Antibody variants against a rhodanese domain-containing protein

The target is a rhodanese domain-containing protein from Pseudomonadota, and the sequence used may be just one domain of it.

Target sequence: MGFKALLGRANTEIETISVDDAKDHLASKDVLFIDVRETQEVQNTGGLPGHVHVPRGFLEFIADPESPMHKPELSSGKRLVLYCASGGRSALAAKTLQDMGITDVCHIAGGYTAWVESGGPTE

Starting antibody Fv: VH: EVQLVQSGAEVKKPGSSVKVSCKASGYTFTAYSMHWVRQAPGQGLEWIGEIAIEYDYINYNQKFKDRATLTVDKSTSTAYMELSSLRSEDTAVYYCARSATRTSSSGGFDIWGQGTLVTVSS VL: DIQMTQSPSSVSASVGDRVTITCKASQGNGNLRAWYQQKPGKSPKLLIYARSYRASGVPSRFSDSGSGTDFTLTISSLQPEDFATYFCQQRYKQSITFGGGTKVEIK

Structure prediction before any mutation:
């Protein structure tokens, strides 16, 4: 099974929202944006306003309340809105969180690239 | 303008096959998934399957898995649905529909073709 | 297989009425749900997807509520253009399932 099959399967099960829908969450206190890119990517470009950085490679450990690496923000009851650069990594990340039982999760189609192209604010 | 334009109505005999085309325009064809849905006369909607074009991933409703074939031609931005071993209960309007967001995951379809009536009768 | 029960099958209503349509799935987490409007001879039109996102140009009188396997479309003040058939949809795992439809008719 290759990366296209993994993405195809993930996308049949996860919630995907558009950049425009994600923009509607900018003022919401019920949403947490999660940037799953590598540290250098976030340093080079910034991210969405108010994002929490959770690199894909640490996701399972940071998201699990039983892990010593857990960030309490991820278990606060807010909807988690994941993004990466183009939507691939965040799709796999959203699938992983759902498999872990964290189901109030979605990700942004087209990721940070689409957000910037549409004129979305950054920090 | 974003559009999906389907091939014309078909009349088929039981046991034959039908292939319905769906030409997309006005958007990046490979960035969205394509779904196929049918509606028998006076009935509700029934999902046949999807193709996530970017990933070459096809997912069928189990009911149709052995009879339906979904394909695309990326060079013409055209999706196809072929249904074989037709029966009278396959008489329906067949729709192509694009996912509301990039990829196939949202569960919503925001752009629909006009529908293709397929009538199966002897 | 996932079953979707949509109720009522029809409702007679007047302009200005509040109309409520419910769907119950035999399985699901409620995240991937959608509502469609269909008029005779026309293709379905998306109203709401992914729980609460209204499609472009859909008036705010259309709203979704619910959780898990139970969800509801509300039309807060019925308008003349709202007389149509409505369908719910859920995606769960690899399955997409539609409800049986609700015909909203003029009283």
């Amino acid at each position: 099974m290759g990366f296209k099959a993994l993405l195809g399967r993930a996308n049949t099960e996860i919630e995907t929202i558009s950049v425009d829908d994600a923009k509607d969450h900018l003022a919401s206190k019920d949403v947490l944006f999660i940037d799953v890119r590598e540290t250098q990517e976030v340093q080079n470009t910034g991210g969405l306003p108010g994002h929490v950085h959770v690199p894909r490679g640490f996701l399972e450990f940071i998201a699990d309340p039983e892990s010593p690496m857990h960030k309490p923000e991820l278990s606060s009851g807010k909807r988690l809105v994941l993004y990466c650069a183009s939507g691939g990594r965040s799709a796999l990340a959203a699938k992983t969180l759902q498999d872990m039982g964290i189901t109030d999760v979605c990700h942004i189609a087209g990721g940070y690239t689409a957000w910037v192209e549409s004129g979305g604010p950054t920090e | 303008e974003v559009q999906l334009v389907q091939s014309g109505a078909e009349v088929k005999k039981p046991g034959s096959s039908v292939k319905v085309s769906c030409k997309a325009s006005g958007y990046t064809f490979t960035a969205y998934s394509m779904h196929w849905v049918r509606q028998a006369p006076g009935q509700g909607l029934e999902w046949i399957g999807e193709i996530a074009i970017e990933y070459d991933y096809i997912n069928y409703n189990q009911k149709f898995k052995d009879r339906a074939t979904l394909t695309v031609d990326k060079s013409t931005s055209t999706a196809y649905m072929e249904l074989s071993s037709l029966r009278s209960e396959d008489t329906a309007v067949y729709y192509c529909a694009r996912s509301a967001t990039r990829t196939s995951s949202s569960g919503g379809f925001d752009i629909w073709g006009q529908g293709t009536l397929v009538t199966v009768s002897s | 297989d996932i079953q979707m029960t949509q109720s009522p099958s029809s409702v007679s209503a007047s302009v200005g009425d509040r109309v409520t349509i419910t769907c119950k799935a035999s399985q699901g987490n409620g995240n991937l749900r959608a509502w469609y409007q269909q008029k005779p001879g026309k293709s379905p039109k998306l109203l709401i997807y992914a729980r609460s996102y209204r499609a472009s140009g859909v008036p705010s009188r259309f709203s979704d509520s619910g959780s898990g396997t139970d969800f509801t479309l509300t039309i807060s003040s019925l308008q003349p253009e709202d007389f149509a058939t409505y369908f719910c949809q859920q995606r769960y795992k690899q399955s997409i399932t539609f409800g049986g439809g609700t015909k909203v008719e003029i009283k």

The site runs from the target's helical stretch K4 to E13 through I14 into the strand at E15 and T16, with D21, D24, R79, T103, D104 and A109 nearby. Numbering is sequential along each chain, and antibody residues are marked heavy-chain or light-chain.

All structures and binding changes here come from computation, not measurement. Each variant is built on and compared with the baseline, the best design so far.

1. What does heavy-chain R102L do in CDR-H3? Prediction: The effect is neutral, and the baseline stays. Arginine only grazes target T16 and A109, whereas leucine rests against A109. Heavy-chain S106 gains a hydrogen bond to the target's I14 backbone, but heavy-chain T101 loses its packing on target T16 and I17, so the changes may cancel.

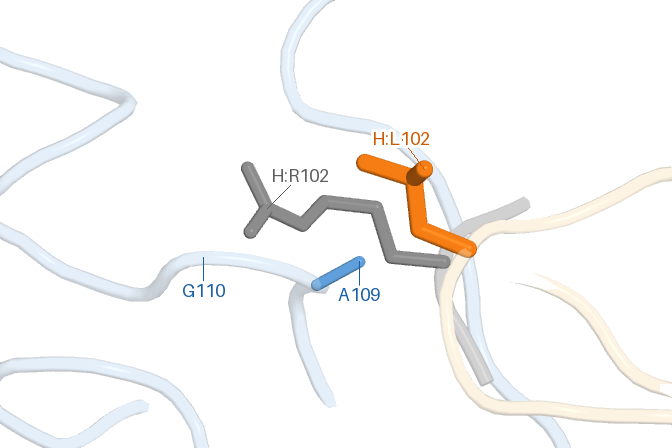
Heavy-chain R102L is shown with the old side chain gray, the new one orange, and target A109 and G110 blue. Each close-up shows one of several predicted models, with close polar atoms joined by dashes; a bond that most other predictions lack is treated as absent in the text.

2. How does light-chain N31Y fare in CDR-L1? Prediction: The variant is less likely to bind, by the model, and is dropped. Asparagine hydrogen-bonds to the backbone of target T103, while tyrosine cannot be placed reliably. The ring may be too large for a spot that suits a short amide.

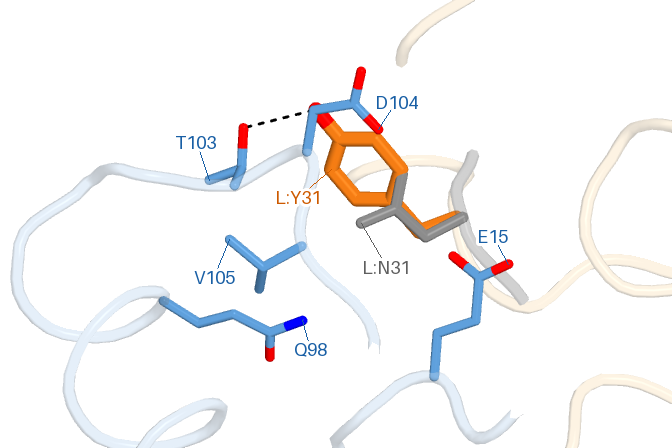
Light-chain N31Y appears beside target E15, T103 and D104.

3. What follows from light-chain Y53R in CDR-L2? Prediction: The effect is positive, making this the baseline. Tyrosine lies against target I17, D21, H25 and R79, hydrogen-bonding to H25 and R79. Arginine trades these for a salt bridge with D21, an acidic residue that plausibly favors a positive partner. Other shifts may contribute: heavy-chain Y55 gains a hydrogen bond to target N11, while light-chain Y49 loses its bond to target D21.

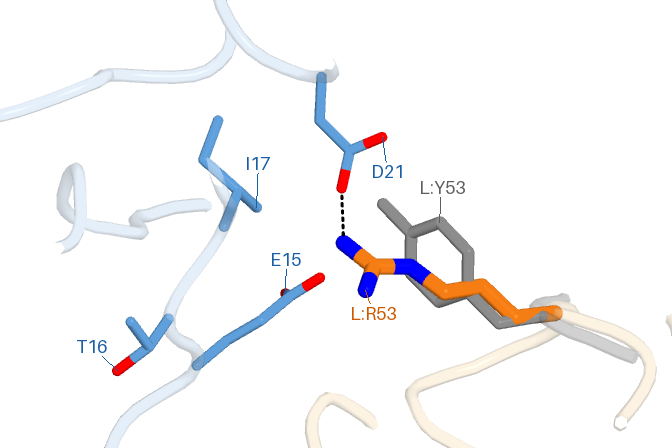
Light-chain Y53R is drawn near target E15, I17 and D21, with the old binder overlaid on the new pose.

4. What happens with light-chain L32F in CDR-L1? Prediction: The effect is strongly negative, so leucine stays. It fits against target E13, I14 and E15, but the model gives no dependable arrangement for phenylalanine. A rigid, wider ring may not fit where the branched side chain does.

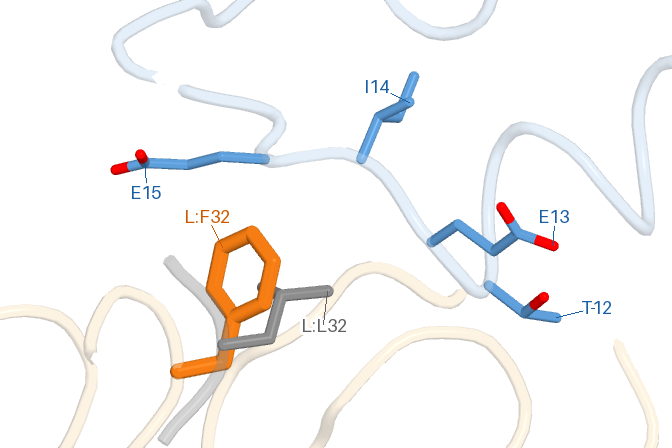
Target T12, E13, I14 and E15 accompany light-chain L32F.

5. How does heavy-chain Y55T + Y57W compare in CDR-H2? Prediction: By the model, it is far less likely to bind, and neither substitution is kept. Heavy-chain Y55 covers target K4, L7, G8 and N11, hydrogen-bonding to N11, while heavy-chain Y57 covers target A5, G8, R9 and T12. The placement of both replacements is uncertain. Disturbed aromatic packing along the helix is a plausible cause, though this variant cannot apportion the blame.

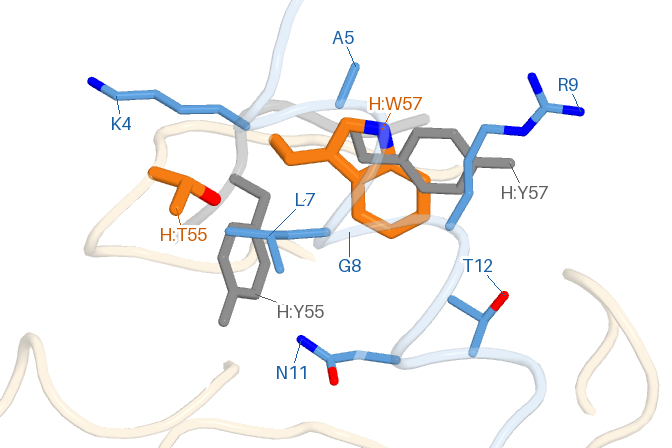
Heavy-chain Y55T + Y57W is shown with target K4, G8, R9 and N11.

6. What is the effect of heavy-chain A52L in CDR-H2? Prediction: Binding becomes more likely, by the model, and leucine joins the baseline. Alanine hardly reaches target T12, whereas leucine packs against G8, N11 and T12. It probably fills space beside the helix, where glycine offers no side chain. The gain comes even though heavy-chain Y55 loses its hydrogen bond to target N11.

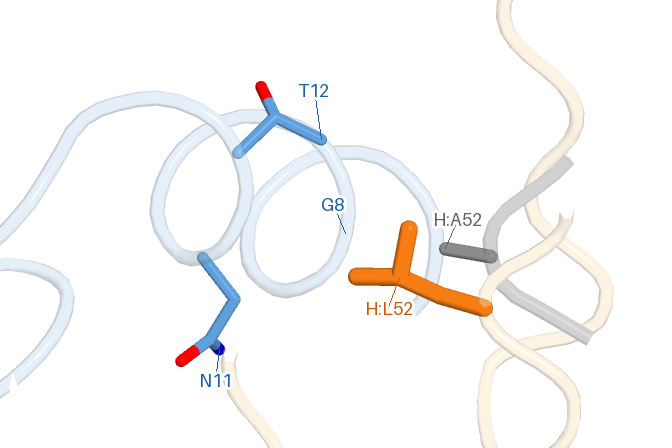
Heavy-chain A52L appears with target G8, N11 and T12.

7. What does heavy-chain S104D change in CDR-H3? Prediction: The effect is negative, and serine is retained. Serine hydrogen-bonds to the backbone of target N11 and touches T16, while aspartate only brushes N11. A carboxylate cannot donate a hydrogen bond as a hydroxyl can, which may explain the decline. Heavy-chain S106 also loses its bond to the target's I14 backbone.

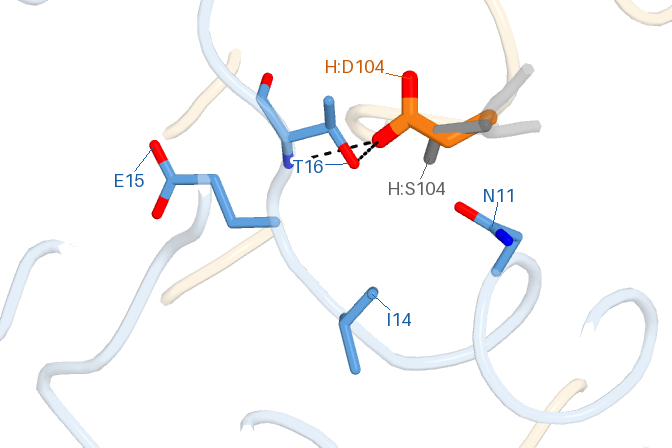
Heavy-chain S104D is drawn beside target N11, I14 and T16.

8. Does light-chain Q94E in CDR-L3 alter binding? Prediction: There is little change, so the baseline stands. Glutamine hydrogen-bonds to target T12 and leans on E13. Glutamate keeps the packing, loses the bond and brings its negative charge close to that of E13. The contacts do not explain why this costs so little.

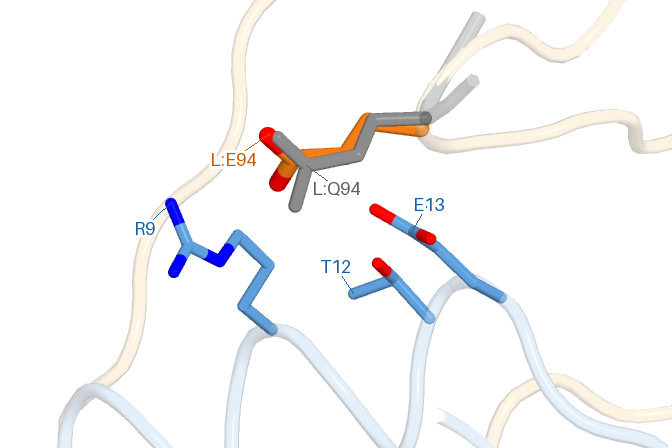
Target R9, T12 and E13 are shown with light-chain Q94E.

9. How does light-chain L32K perform in CDR-L1? Prediction: The model finds it much less likely to bind, and it is set aside. Leucine contacts target I14 and E15. Lysine keeps I14 and hydrogen-bonds to the E13 backbone, but gives up E15. Together with the phenylalanine result, this suggests that leucine's shape and nonpolar surface both matter, even among acidic neighbors.

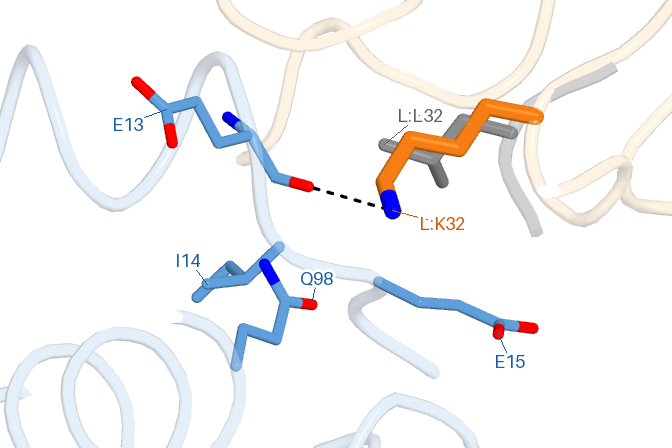
Light-chain L32K appears near target E13, I14 and E15.

10. What comes of heavy-chain T103G in CDR-H3? Prediction: Binding is about as likely as before, and threonine stays. It only skims target N11 and T16, and glycine skims N11, so the side chain seems to contribute little. Heavy-chain S104 loses its bond to the target's N11 backbone without evident cost, so that bond alone may not explain variant 7.

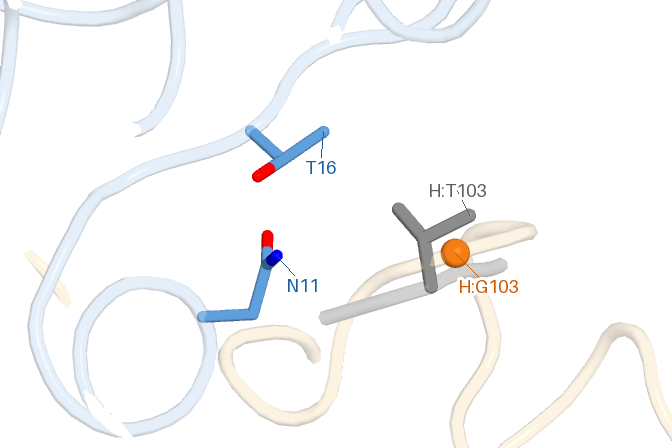
Heavy-chain T103G is shown beside target N11 and T16.

11. Where does heavy-chain S106L in CDR-H3 rank? Prediction: Its effect is negative, leaving the baseline unchanged. Serine's hydrogen bond to the backbone of target I14 gives way to leucine packing on E15 and T16. Heavy-chain S104 loses its bond to target N11, light-chain L32 its contact with target I14, and light-chain R51 its salt bridge with target D104. The added bulk may unsettle its surroundings.

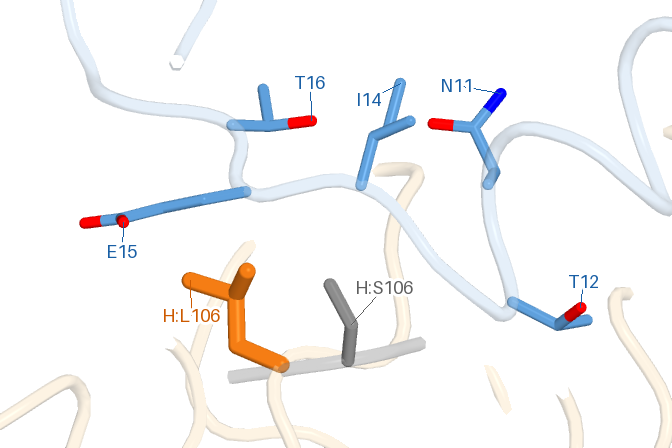
Heavy-chain S106L is drawn with target I14, E15 and T16.

12. What does heavy-chain S104R + S105D do in CDR-H3? Prediction: The pair has a large negative effect and is not carried forward. Both serines hydrogen-bond to the backbone of target N11, heavy-chain S105 through its own backbone. Arginine merely rests on target N11, aspartate makes only glancing contact, and heavy-chain S106 loses its bond to target I14. The loop probably sits less snugly, though either substitution could be responsible.

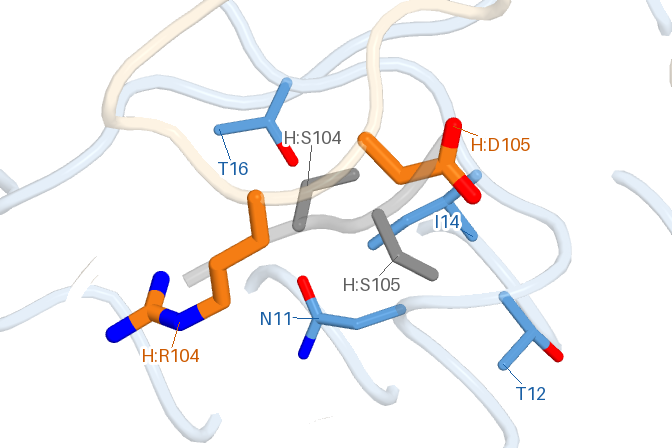
Heavy-chain S104R + S105D appears with target N11, T12, I14 and T16.

13. How does heavy-chain Y57Q + S105Y fare across CDR-H2 and CDR-H3? Prediction: It is far less likely to bind, by the model, so both originals remain. In the baseline, the tyrosine lies along the target's helix and the serine bonds backbone to backbone with target N11. Neither replacement can be positioned with confidence. Lost ring packing, a crowded loop or both could be the cause.

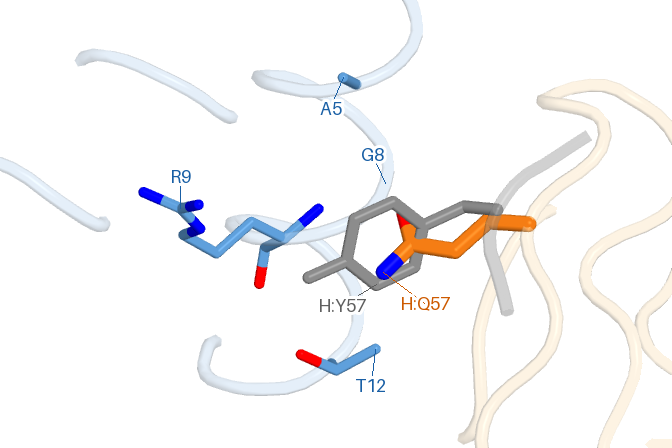
Heavy-chain Y57Q is shown near target A5, G8, R9 and T12.

14. What about heavy-chain I58T + light-chain Q94E, in CDR-H2 and CDR-L3? Prediction: The effect is roughly neutral, and neither is adopted. At heavy-chain position 58, neither residue touches the target consistently. The glutamate again gives up the hydrogen bond to target T12 and sits near the like charge of E13, with little apparent penalty.

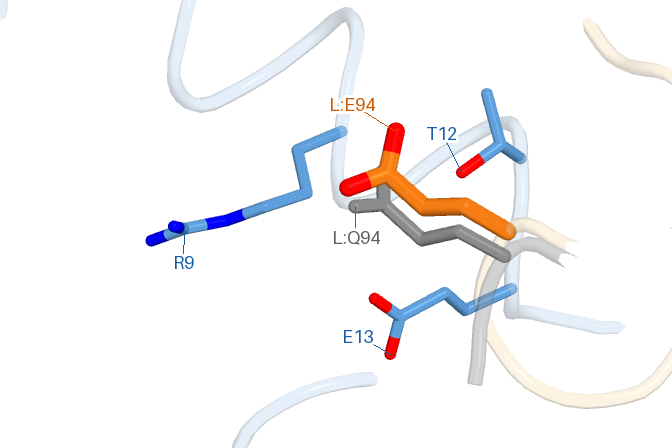
Light-chain Q94E is drawn beside target R9, T12 and E13.

15. What does heavy-chain Y57W do alone in CDR-H2? Prediction: The effect is negative, and tyrosine is kept. Tryptophan preserves the packing on target A5, G8 and R9 but loses T12, suggesting that the larger ring matches the helix less well. The decline is milder than in variant 5, so heavy-chain Y55T may have added harm there, although the baselines differ.

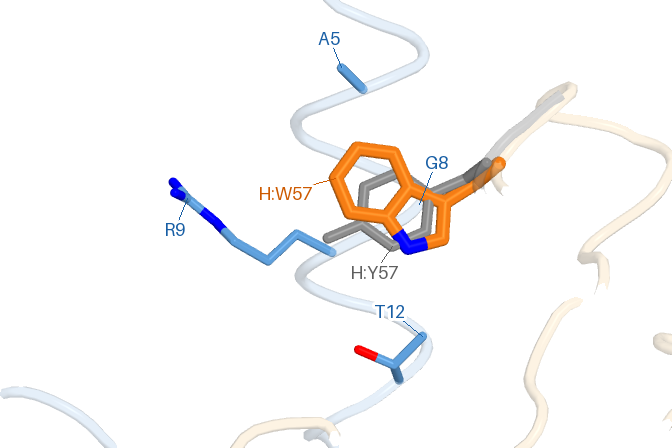
Target A5, G8, R9 and T12 appear with heavy-chain Y57W.

16. What results from heavy-chain S33A + light-chain I96L, in CDR-H1 and CDR-L3? Prediction: The variant is more likely to bind, by the model, and both substitutions enter the baseline. Neither position has lasting target contact before or after, and light-chain Q94 loses its packing on target E13. The contacts leave the gain unexplained, and neither substitution can be credited alone.

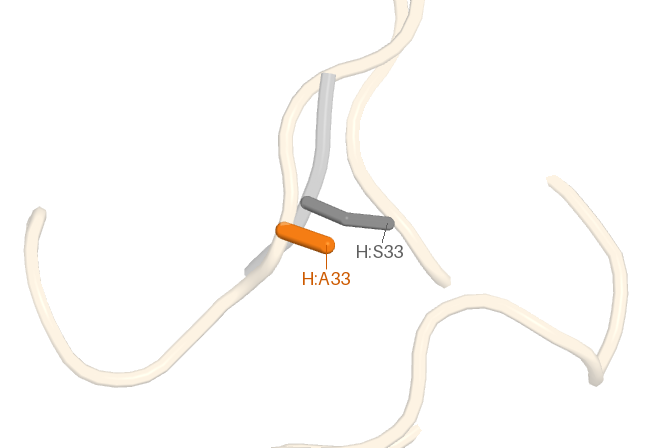
Heavy-chain S33A is shown with no target residue near enough to draw.

17. How does heavy-chain S105Q behave in CDR-H3? Prediction: The effect is strongly negative, and serine stays. The backbone-to-backbone hydrogen bond with target N11 disappears, and glutamine only grazes N11, I14 and T16. Heavy-chain S106 also loses its bond to target I14. As variants 12 and 13 also suggest, a larger side chain here may keep the loop from lying close to the target.

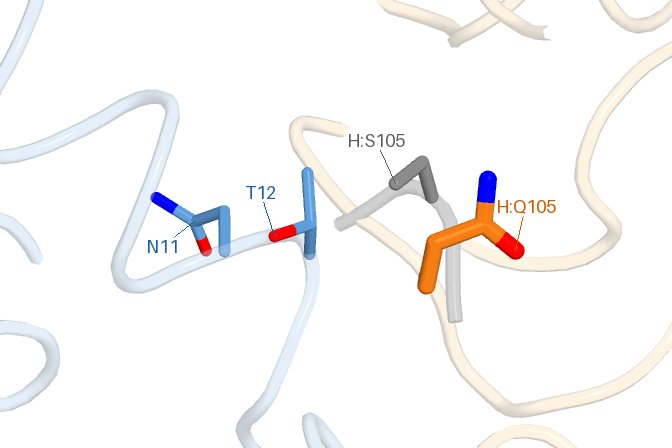
Heavy-chain S105Q appears beside target N11 and T12.

The best design overall carries heavy-chain S33A + A52L and light-chain Y53R + I96L. By the model, it is far more likely to bind than the start, and its interface is predicted with confidence.

Final sequence: VH: EVQLVQSGAEVKKPGSSVKVSCKASGYTFTAYAMHWVRQAPGQGLEWIGEILIEYDYINYNQKFKDRATLTVDKSTSTAYMELSSLRSEDTAVYYCARSATRTSSSGGFDIWGQGTLVTVSS VL: DIQMTQSPSSVSASVGDRVTITCKASQGNGNLRAWYQQKPGKSPKLLIYARSRRASGVPSRFSDSGSGTDFTLTISSLQPEDFATYFCQQRYKQSLTFGGGTKVEIK

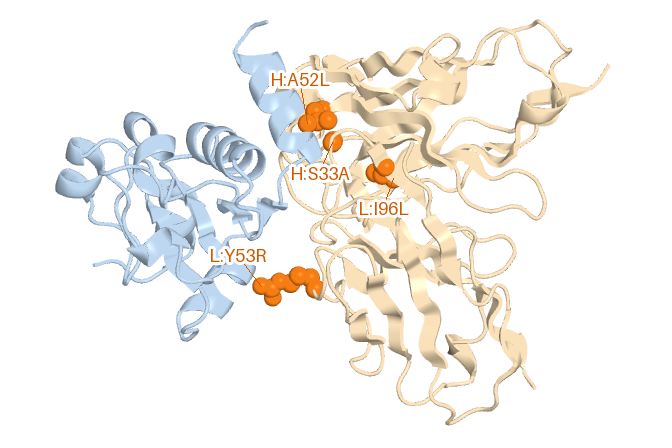
The whole final complex shows the target in pale blue, the binder in pale orange, and side chains that differ from the start as orange spheres.

What does this target want from a binder? Along its helix from K4 to T12, the predictions favor close packing by leucine at heavy-chain 52 and tyrosines at heavy-chain 55 and 57, although position 55 is never varied alone. Against the target's backbone at N11 and I14, they favor small serines at heavy-chain 104 to 106. Light-chain L32 suits target I14 and E15, and the short amide of light-chain N31 suits the backbone of target T103.

The predictions also favor arginine at light-chain 53, which pairs with target D21 and D24 in the final model. Salt bridges from light-chain R51 to target E15 and D104, and from heavy-chain D56 to target K4, are present but untested by substitution.

The predictions argue against bulk or charge in the serine stretch, phenylalanine or lysine at light-chain 32, tyrosine at light-chain 31, and tryptophan at heavy-chain 57. Extra size appears to help where there is room to fill, as at heavy-chain 52, and to hurt where the fit is already close.